# Reading the interface of a minibinder for Noc_0355

Target, the UPF0102 protein Noc_0355 from Nitrosococcus oceani: MKPATHRDKGEQAEQLACHYLQARGLRLTQRNYHCRLGEIDLIMEDRESLVFIEVRYRRKGRFGDAIDSITPAKQARLIAAAQHYLQRTGGAQNKPCRFDVVGITSEKGADNIMWLRDAFRVES

Starting minibinder, 63 residues: IRPVPDKDRGVEFYGPDRGGKPATEEELKEPLAEMSRAKLRKLLEIYQNSAPALVAIVRSLLA

Predicted structure:
């Protein structure tokens, strides 16, 4: 077993976010969904809702750095990947969907989590 | 894609040594006070019609 590296810390952050959200009652459906249009770090269910989740890890981040992930380019990629996922899986057209951001920062060995529920919406 | 109800919009903060529980309202005041005014305004833009405890703190900080 190798010690953690920069890339492994990103995977550890996704695992931490997944465990945190599971403790809040969400169920994991899929990790690391990829398509040509984008990718989704975590896809989970929150009772009647499908949740598409971006996990952001910053080694020397501050509280609120997850807010900086909410950019038009990131939103477009997440939305496109979510739409692709829904088409592939038969579409949960009757289920509400939301896009969450989980920001994880590490400062002096302490991990902080900021969970932004429904951080942005698809505009029609 | 159909949006969730506004009552499901919100922010949770979890720090170390909280026994797996989210931060209380009082515990949010200090980390929020450390944020830039630009980030605080962005939080209001996203959540002003939901997450009333968060919104109240943020508005107080921006006043």
């Amino acid at each position: 077993m190798k010690p953690a590296t920069h890339r492994d810390k990103g995977e550890q952050a996704e695992q931490l976010a997944c465990h945190y959200l599971q403790a809040r009652g969400l169920r994991l459906t899929q990790r690391n969904y990829h398509c040509r249009l984008g990718e989704i770090d975590l896809i989970m269910e929150d009772r009647e809702s499908l949740v598409f989740i971006e996990v952001r890890y910053r080694r020397k981040g501050r509280f609120g750095d997850a807010i900086d992930s909410i950019t038009p380019a990131k939103q477009a990629r997440l939305i496109a990947a979510a739409q692709h996922y829904l088409q592939r899986t038969g579409g949960a057209q009757n289920k509400p969907c939301r896009f969450d951001v989980v920001g994880i920062t590490s400062e002096k060995g302490a991990d902080n989590i900021m969970w932004l529920r429904d951080a942005f919406r698809v505009e029609s | 894609i159909r949006p969730v109800p506004d009552k499901d919009r919100g922010v949770e903060f979890y720090g170390p040594d909280r026994g797996g529980k989210p931060a209380t309202e009082e515990e949010l005041k200090e980390p929020l006070a450390e944020m830039s005014r630009a980030k605080l305004r962005k939080l209001l833009e996203i959540y002003q019609n939901s997450a009333p405890a968060l919104v109240a703190i943020v508005r107080s900080l921006l006043a």

The site has three parts. The target strand from Asn112 to Arg117 pairs with the binder's first strand. A helical patch around target Phe63 and Ile67 faces the binder's helices, and a surface including target Leu86, Pro96, Phe99 and Arg121 receives the binder's N-terminal loop. All structures and binding changes here are computed predictions, not observations.

Each step makes its swaps in the template, the best binder so far, and is judged against it. Swaps carry forward only when the variant becomes the new template.

## Step 1

Consider Gly15→Val/Met35→Phe. Does it raise, lower, or preserve binding to the target?

Prediction: Lowers it. In the template, binder Gly15, on the first strand, grazes target Asp111 and Asn112, while binder Met35, in the loop between the helices, rests against target Phe63 and Gly64. Both swaps add hydrophobic bulk. The variant cannot be placed reliably on the target, so the contacts do not show which swap is responsible.

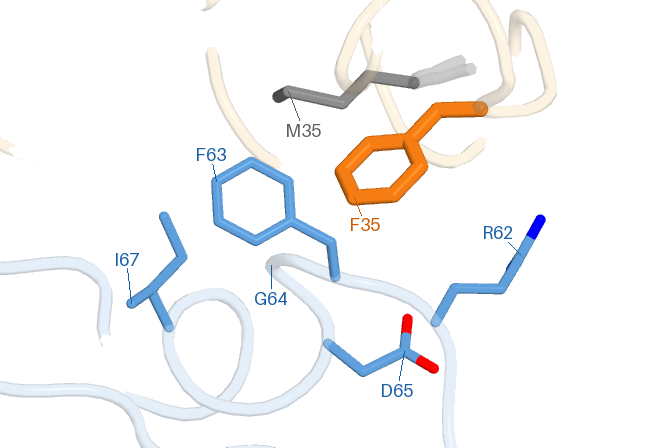
Met35→Phe beside target Phe63, Gly64 and Ile67, with the old side chain gray, the new one orange and target residues blue. Only one of the repeated predictions is pictured each time, with dashes for its possible hydrogen bonds; some don't hold up in repeat predictions, and the text doesn't count them.

## Step 2

Would you expect Pro3→Tyr/Val4→Ile to help this binder engage the target?

Prediction: No, it should hinder engagement. In the binder's N-terminal loop, Pro3 leans on target Arg121. Binder Val4 fits against target Pro96, Arg98 and Asp118, and its backbone hydrogen-bonds to target Arg121. Losing proline's rigidity or enlarging the side chains may unsettle this loop, though the variant's position is too uncertain to tell.

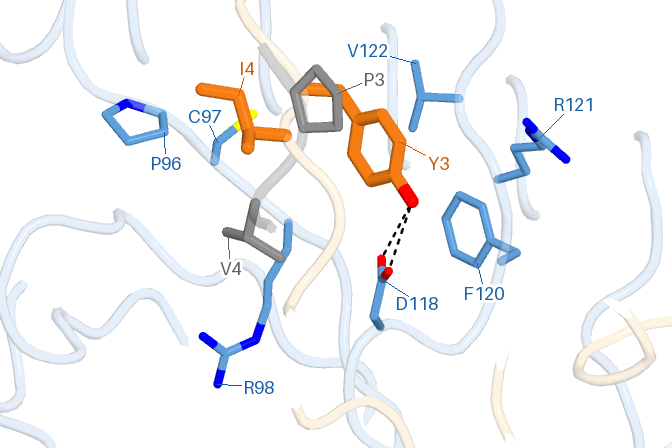
Pro3→Tyr/Val4→Ile near target Pro96, Arg98, Asp118 and Arg121.

## Step 3

What's the binding verdict on Val4→Thr/Leu43→Asp?

Prediction: Unfavorable, with weaker binding expected. Threonine keeps the branched shape of binder Val4 but brings a hydroxyl to its contact with target Pro96, Arg98 and Asp118. On the binder's second helix, aspartate puts a charge where Leu43 meets target Ile67. No dependable complex emerges, plausibly because polar groups are costly to strip of water at nonpolar contacts.

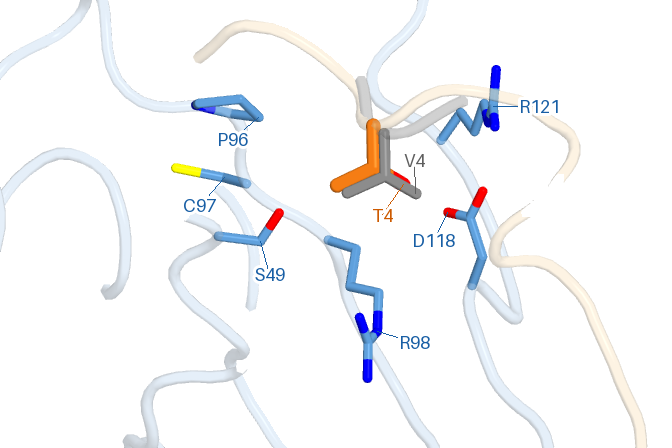
Val4→Thr among target Pro96, Arg98, Asp118 and Arg121.

## Step 4

Consider Gly10→Gln/Pro31→Ile. Does binding rise, fall, or hold?

Prediction: It rises, and this variant becomes the template. Binder position 10 keeps its backbone hydrogen bond with target Arg117, and position 31 stays against target Phe63. Elsewhere, binder Met35 gains contact with target Met114, while binder Leu32 leaves target Phe63 and binder Glu12 loses a hydrogen bond to target Tyr20.

Since both swapped positions keep their partners, the benefit may lie in the binder's fold. Glutamine is less flexible than glycine in a strand, and isoleucine supplies the backbone NH that proline lacks in a helix. Neither swap can be credited alone.

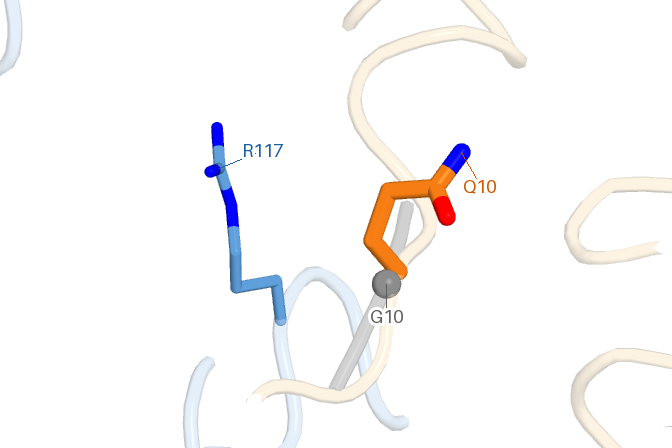
Gly10→Gln next to target Arg117.

## Step 5

Would you expect Leu43→Val/Tyr47→Phe to help the binder engage?

Prediction: No, it should hinder engagement severely. Both positions lie on the binder's second helix. Leu43 contacts target Ile67, while Tyr47 lies against target Leu116 and hydrogen-bonds to the backbone of target Arg117. Valine has less reach, and phenylalanine lacks the hydroxyl needed for that bond. Either loss could explain why the variant finds no convincing placement.

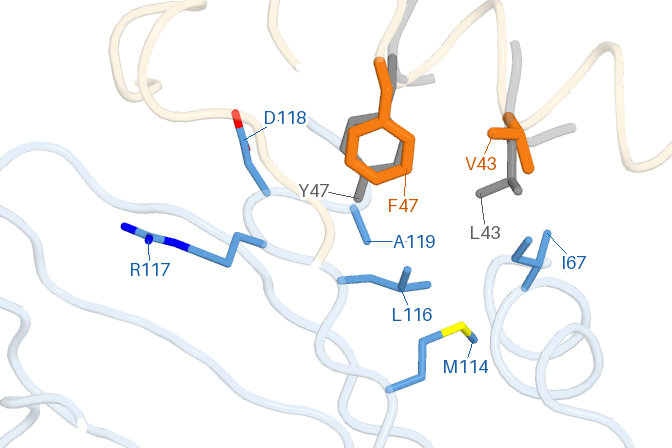
Leu43→Val/Tyr47→Phe facing target Ile67, Leu116 and Arg117.

## Step 6

What's the binding verdict on Pro3→Asp/Tyr14→Gln?

Prediction: Unfavorable, with much weaker modelled binding. Binder Tyr14 pairs its strand backbone with target Ile113, contacts that residue and target Arg24, and also hydrogen-bonds to the arginine. Glutamine offers no comparable aromatic surface. Aspartate in place of binder Pro3 might seem to suit neighboring target Arg121, but any attraction fails to rescue the pair. The new contacts cannot be established.

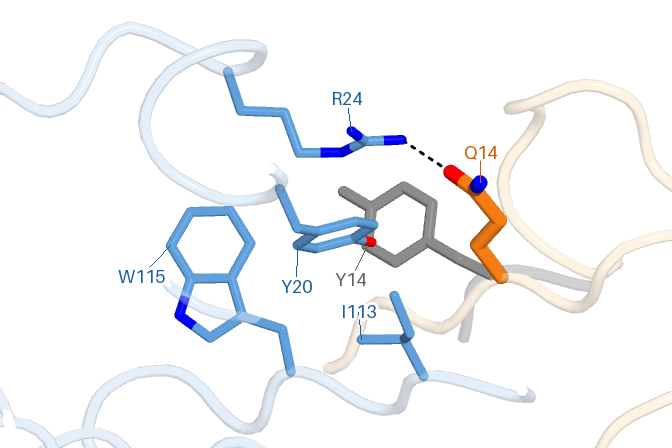
Tyr14→Gln near target Tyr20, Arg24, Ile113 and Trp115.

## Step 7

Consider Asp17→Glu/Ile31→Arg. Does it raise, lower, or preserve binding?

Prediction: Roughly preserves it, so the template stays. Binder Asp17, in a loop, only brushes target Tyr20, and glutamate finds no lasting partner. Binder Arg31 maintains the contact with target Phe63 and adds a salt bridge to target Glu107. Meanwhile, binder Lys42 reaches target Ile70, and binder Met35 loses target Met114. The gains and losses may cancel, or the new bridge may be worth little in competition with water.

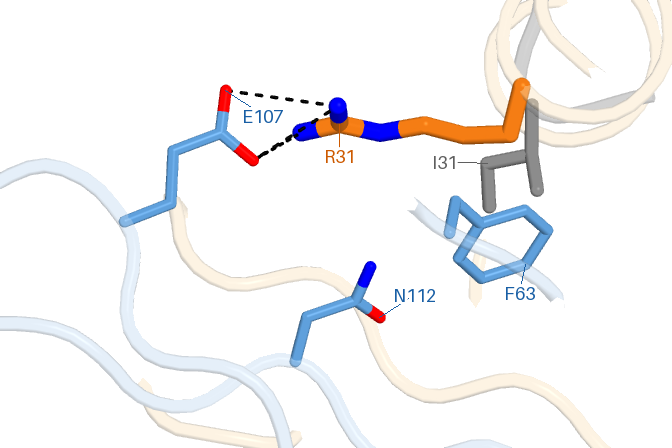
Ile31→Arg with target Phe63, Glu107 and Asn112.

## Step 8

Should Phe13→Met/Tyr47→Met help this binder engage the target?

Prediction: No, it should hinder engagement. From the binder's first strand, Phe13 touches both target Phe63 and Met114, linking the helical patch to the strand. Methionine is hydrophobic but narrower and more flexible than a ring, and at binder position 47 it cannot reproduce the hydroxyl's bond to the target Arg117 backbone. These are likely costs, although the variant's own arrangement is unresolved.

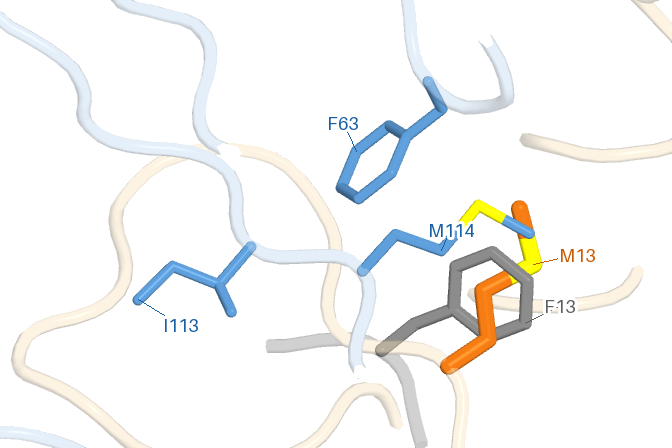
Phe13→Met, overlaid on the earlier design's pose, near target Phe63, Ile113 and Met114.

## Step 9

What's the binding verdict on Ile1→Met/Tyr47→Ile?

Prediction: Strongly unfavorable, with far weaker binding expected. Binder Ile1 nestles among target Leu86, Cys97, Phe99 and Val122, a hydrophobic cluster that methionine could in principle suit. Isoleucine at binder position 47 removes both the ring beside target Leu116 and the hydroxyl that reaches target Arg117. Tyrosine's loss is a recurring suspect, but without a trustworthy complex the other swap cannot be cleared.

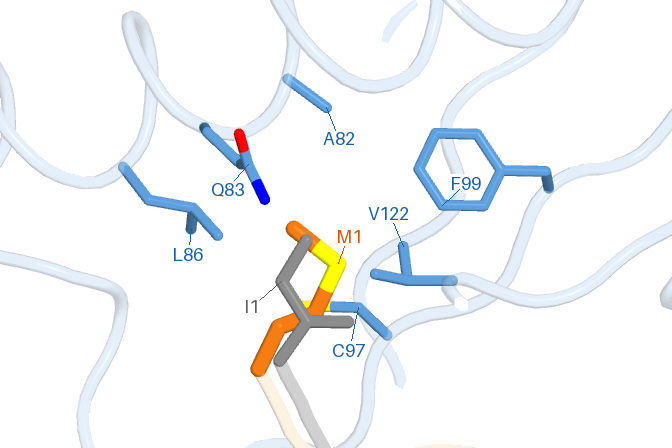
Ile1→Met among target Leu86, Cys97, Phe99 and Val122.

## Step 10

Consider Pro3→Tyr/Asp8→Glu. Does it strengthen, weaken, or preserve binding?

Prediction: Weakens it greatly. Both swaps fall in the binder's N-terminal loop, where Pro3 meets target Arg121 and Asp8 has only glancing contact with target Arg117 and Asp118. As in step 2, a variant carrying Tyr3 has no clear docking position. This suggests that proline helps shape the loop, though lengthening the acidic side chain may contribute too.

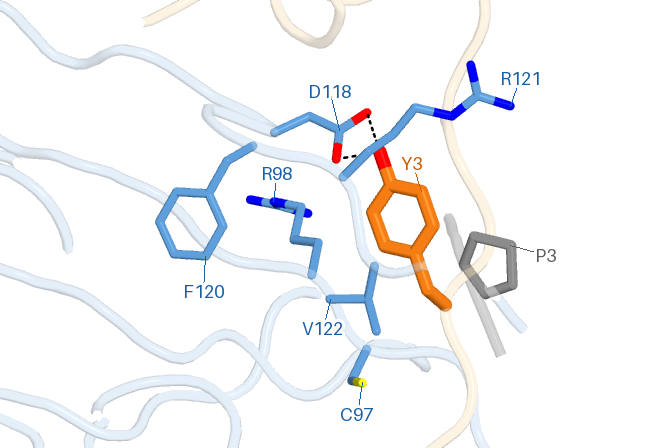
Pro3→Tyr near target Arg98, Asp118 and Arg121.

## Step 11

Would you expect Glu12→Lys/Leu43→Val to improve engagement?

Prediction: No, it should hinder it sharply. Binder Glu12 pairs its backbone with target Trp115, lies against that residue and forms a salt bridge with target Arg117. Lysine would turn that attraction into repulsion, while valine at binder position 43 may fall short of target Ile67. Both explanations rest on the template, as the variant's geometry is unreliable.

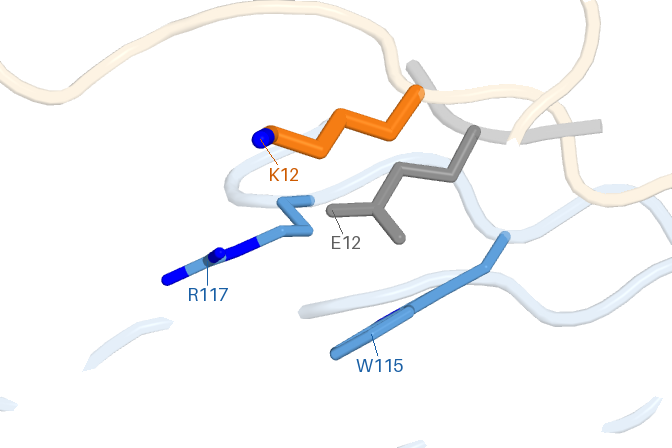
Glu12→Lys beside target Trp115 and Arg117.

## Step 12

What's the binding verdict on Pro5→Tyr/Tyr47→Trp?

Prediction: Unfavorable, with a large drop in computed binding. Binder Pro5 hardly reaches target Arg121 but may stiffen its own loop. Tryptophan keeps binder position 47 aromatic, yet its larger ring and differently placed donor may not fit against target Leu116 and the Arg117 backbone. There is no well-defined complex to check either idea against.

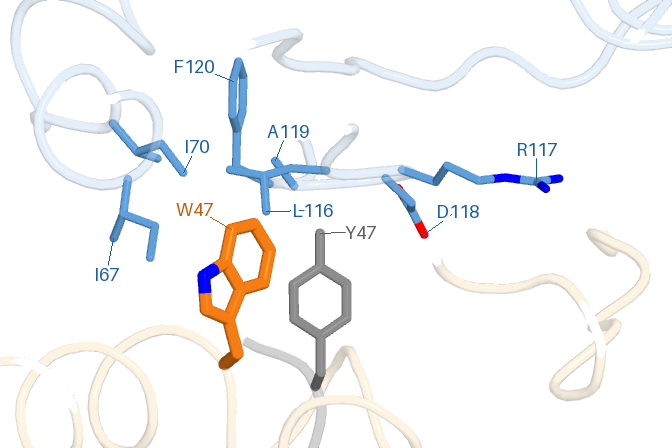
Tyr47→Trp, overlaid on the earlier design's pose, near target Ile67, Leu116, Arg117 and Ala119.

## Step 13

Consider Gln10→Gly/Met35→Leu. Does it raise, lower, or preserve binding?

Prediction: Lowers it. Glycine returns flexibility to the binder strand opposite target Arg117, undoing half of step 4. Leucine puts a shorter, branched side chain where binder Met35 spans target Phe63, Gly64 and Met114. A looser strand or a poorer fit could be responsible, but the variant's contacts remain uncertain.

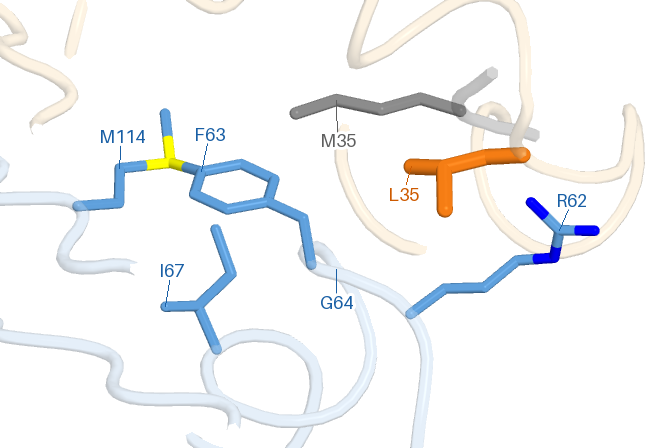
Met35→Leu with target Phe63, Gly64, Ile67 and Met114.

## Step 14

Would you expect Glu12→Trp/Met35→Ser to help this binder engage the target?

Prediction: No, engagement should suffer badly. Tryptophan cannot replace the salt bridge from binder Glu12 to target Arg117 and may crowd target Trp115. Serine is probably too small and polar to cover target Phe63 and Met114 as binder Met35 does. With both regions altered, the variant has no credible bound arrangement.

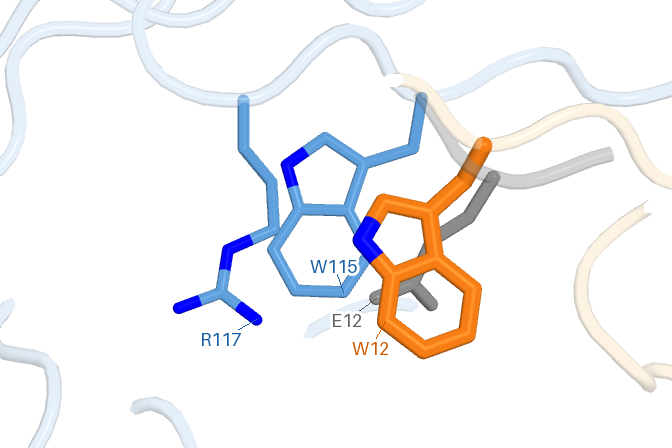
Glu12→Trp beside target Trp115 and Arg117.

## Step 15

What's the binding verdict on Tyr14→Trp/Tyr47→Trp?

Prediction: Unfavorable, with much weaker binding expected. Each binder tyrosine combines close packing with a hydrogen bond, Tyr14 to target Arg24 and Tyr47 to the target Arg117 backbone. The double tryptophan variant cannot be positioned with confidence. Aromatic character alone therefore seems insufficient at one or both positions.

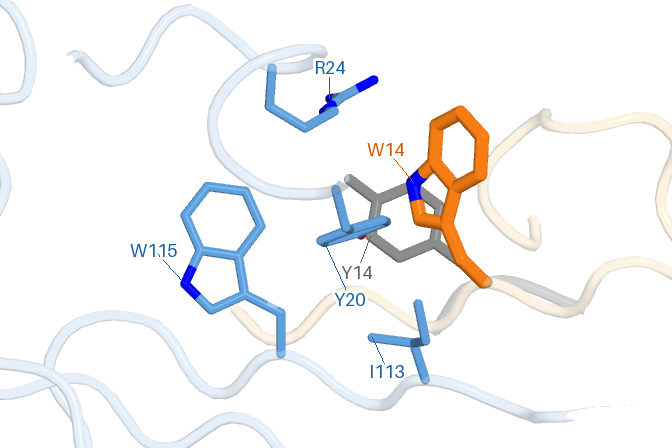
Tyr14→Trp near target Tyr20, Arg24, Ile113 and Trp115.

## Step 16

Consider Gly15→Val/Pro16→Lys. Does binding rise, fall, or hold?

Prediction: It rises, and both swaps enter the template. Binder Val15 skims target Asp111 and Asn112, as glycine does, and now also target Phe63. In the adjoining binder loop, Pro16's contact with target Ala110 gives way to a hydrogen bond from the Lys16 backbone to target Asn112. Binder Lys42 also gains contact with target Ile70.

Removing proline frees a backbone NH and may let the loop settle against the target strand. Val15 also appears in step 1, so that setback does not rule it out in other surroundings.

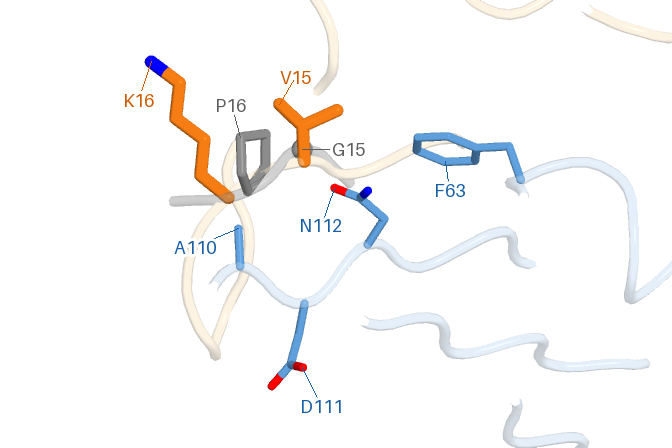
Gly15→Val/Pro16→Lys near target Phe63, Ala110, Asp111 and Asn112.

## Step 17

Would you expect Met35→Phe/Lys42→Tyr to help the binder engage?

Prediction: Yes, it should help, and this becomes the template. Binder Phe35 keeps methionine's contacts with target Phe63, Gly64 and Met114 and adds target Ile67. On the binder's second helix, Tyr42 retains lysine's contacts with target Ile67 and Ile70 and adds a hydrogen bond to the target Ala119 backbone. Binder Lys16 also settles against target Asn112.

The rings plausibly cover this hydrophobic patch better, outweighing the packing lost between binder Glu12 and target Arg117 and between binder Ile46 and target Ala119. Phe35 and Val15, unfavorable together in step 1, now coexist, suggesting that their effect depends on the surrounding sequence.

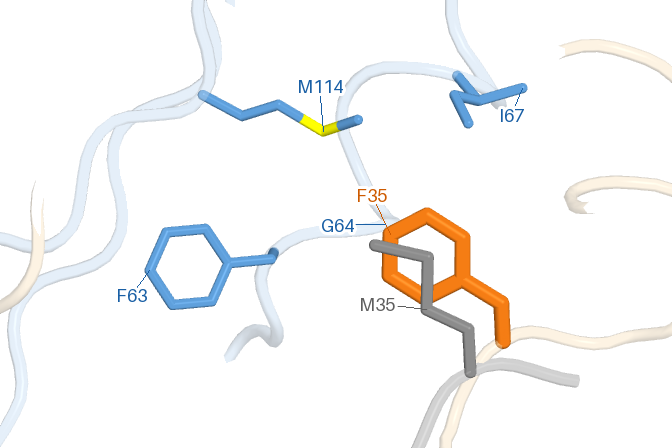
Met35→Phe with target Phe63, Gly64, Ile67 and Met114.

## Step 18

What's the binding verdict on Lys16→Pro/Tyr42→Lys?

Prediction: Unfavorable, with far weaker modelled binding. In the current template, binder Lys16 forms a salt bridge with target Glu107, lies along target Ala110, Asp111 and Asn112, and hydrogen-bonds through its backbone to the latter two. Proline keeps only packing against target Ala110 and Asn112. Binder Lys42 still meets target Ile67 but loses Ile70 and the bond to Ala119. These combined losses probably explain the drop, even though binder Ile46 regains target Ala119.

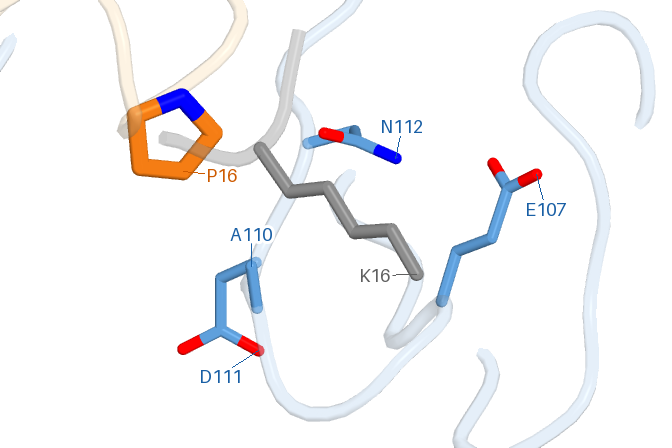
Lys16→Pro near target Glu107, Ala110, Asp111 and Asn112.

## Step 19

Consider Pro22→Arg/Leu28→Glu. Does it raise, lower, or preserve binding to the target?

Prediction: Raises it, making this the template. Binder position 22, on the second strand, and position 28, on the first helix, have no persistent target partner before or after the swaps. The one gain is elsewhere, as binder Lys39 recovers a salt bridge with target Asp65 that the starting design also has. An indirect effect on fold or surface polarity is possible, but the contacts do not establish a cause.

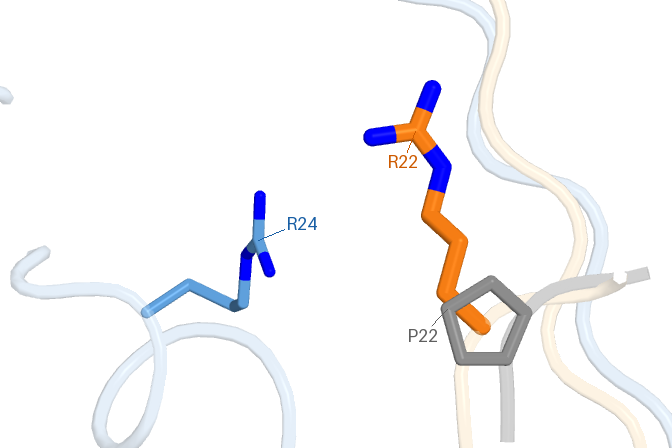
Pro22→Arg shown with target Arg24.

## What this target wants from a binder

The best design is the step 19 variant: IRPVPDKDRQVEFYVKDRGGKRATEEEEKEILAEFSRAKLRYLLEIYQNSAPALVAIVRSLLA

It carries Gly10→Gln/Gly15→Val/Pro16→Lys/Pro22→Arg/Leu28→Glu/Pro31→Ile/Met35→Phe/Lys42→Tyr. It is predicted to bind far better than the start, with a confidently modelled interface.

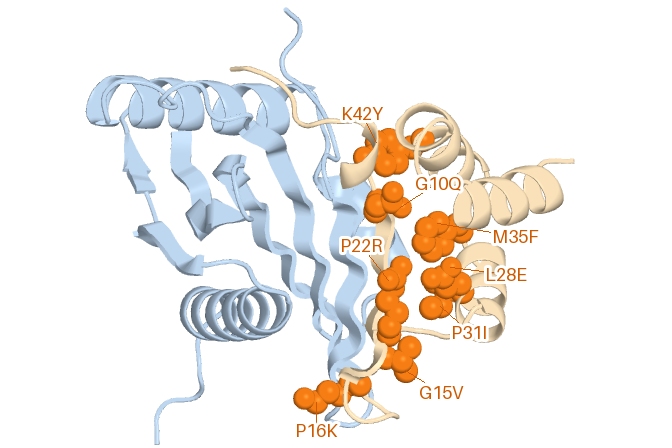
The final complex, with the target pale blue, the binder pale orange and side chains that differ from the start as orange spheres.

Along the target strand, the predictions favor backbone pairing through binder Gln10, Glu12 and Tyr14, followed by lysine rather than proline at 16. They favor an acid at binder position 12 for target Arg117, phenylalanine at 13, and tyrosines at 14 and 47 that both pack and hydrogen-bond.

Over the target's helical patch, they favor hydrophobic cover from binder Ile31, Phe35, Tyr42 and Leu43, with binder Lys39 meeting target Asp65 and Asp68. The binder's N-terminal loop keeps Ile1 in its hydrophobic cluster, along with compact Val4 and the flanking prolines.

Because the swaps come in pairs, single-position preferences remain inferences. With that caution, the predictions argue against replacing binder Tyr14 or Tyr47, removing the negative charge at 12, shortening or charging Leu43, putting leucine or serine at 35, and giving up the prolines at 3 and 5.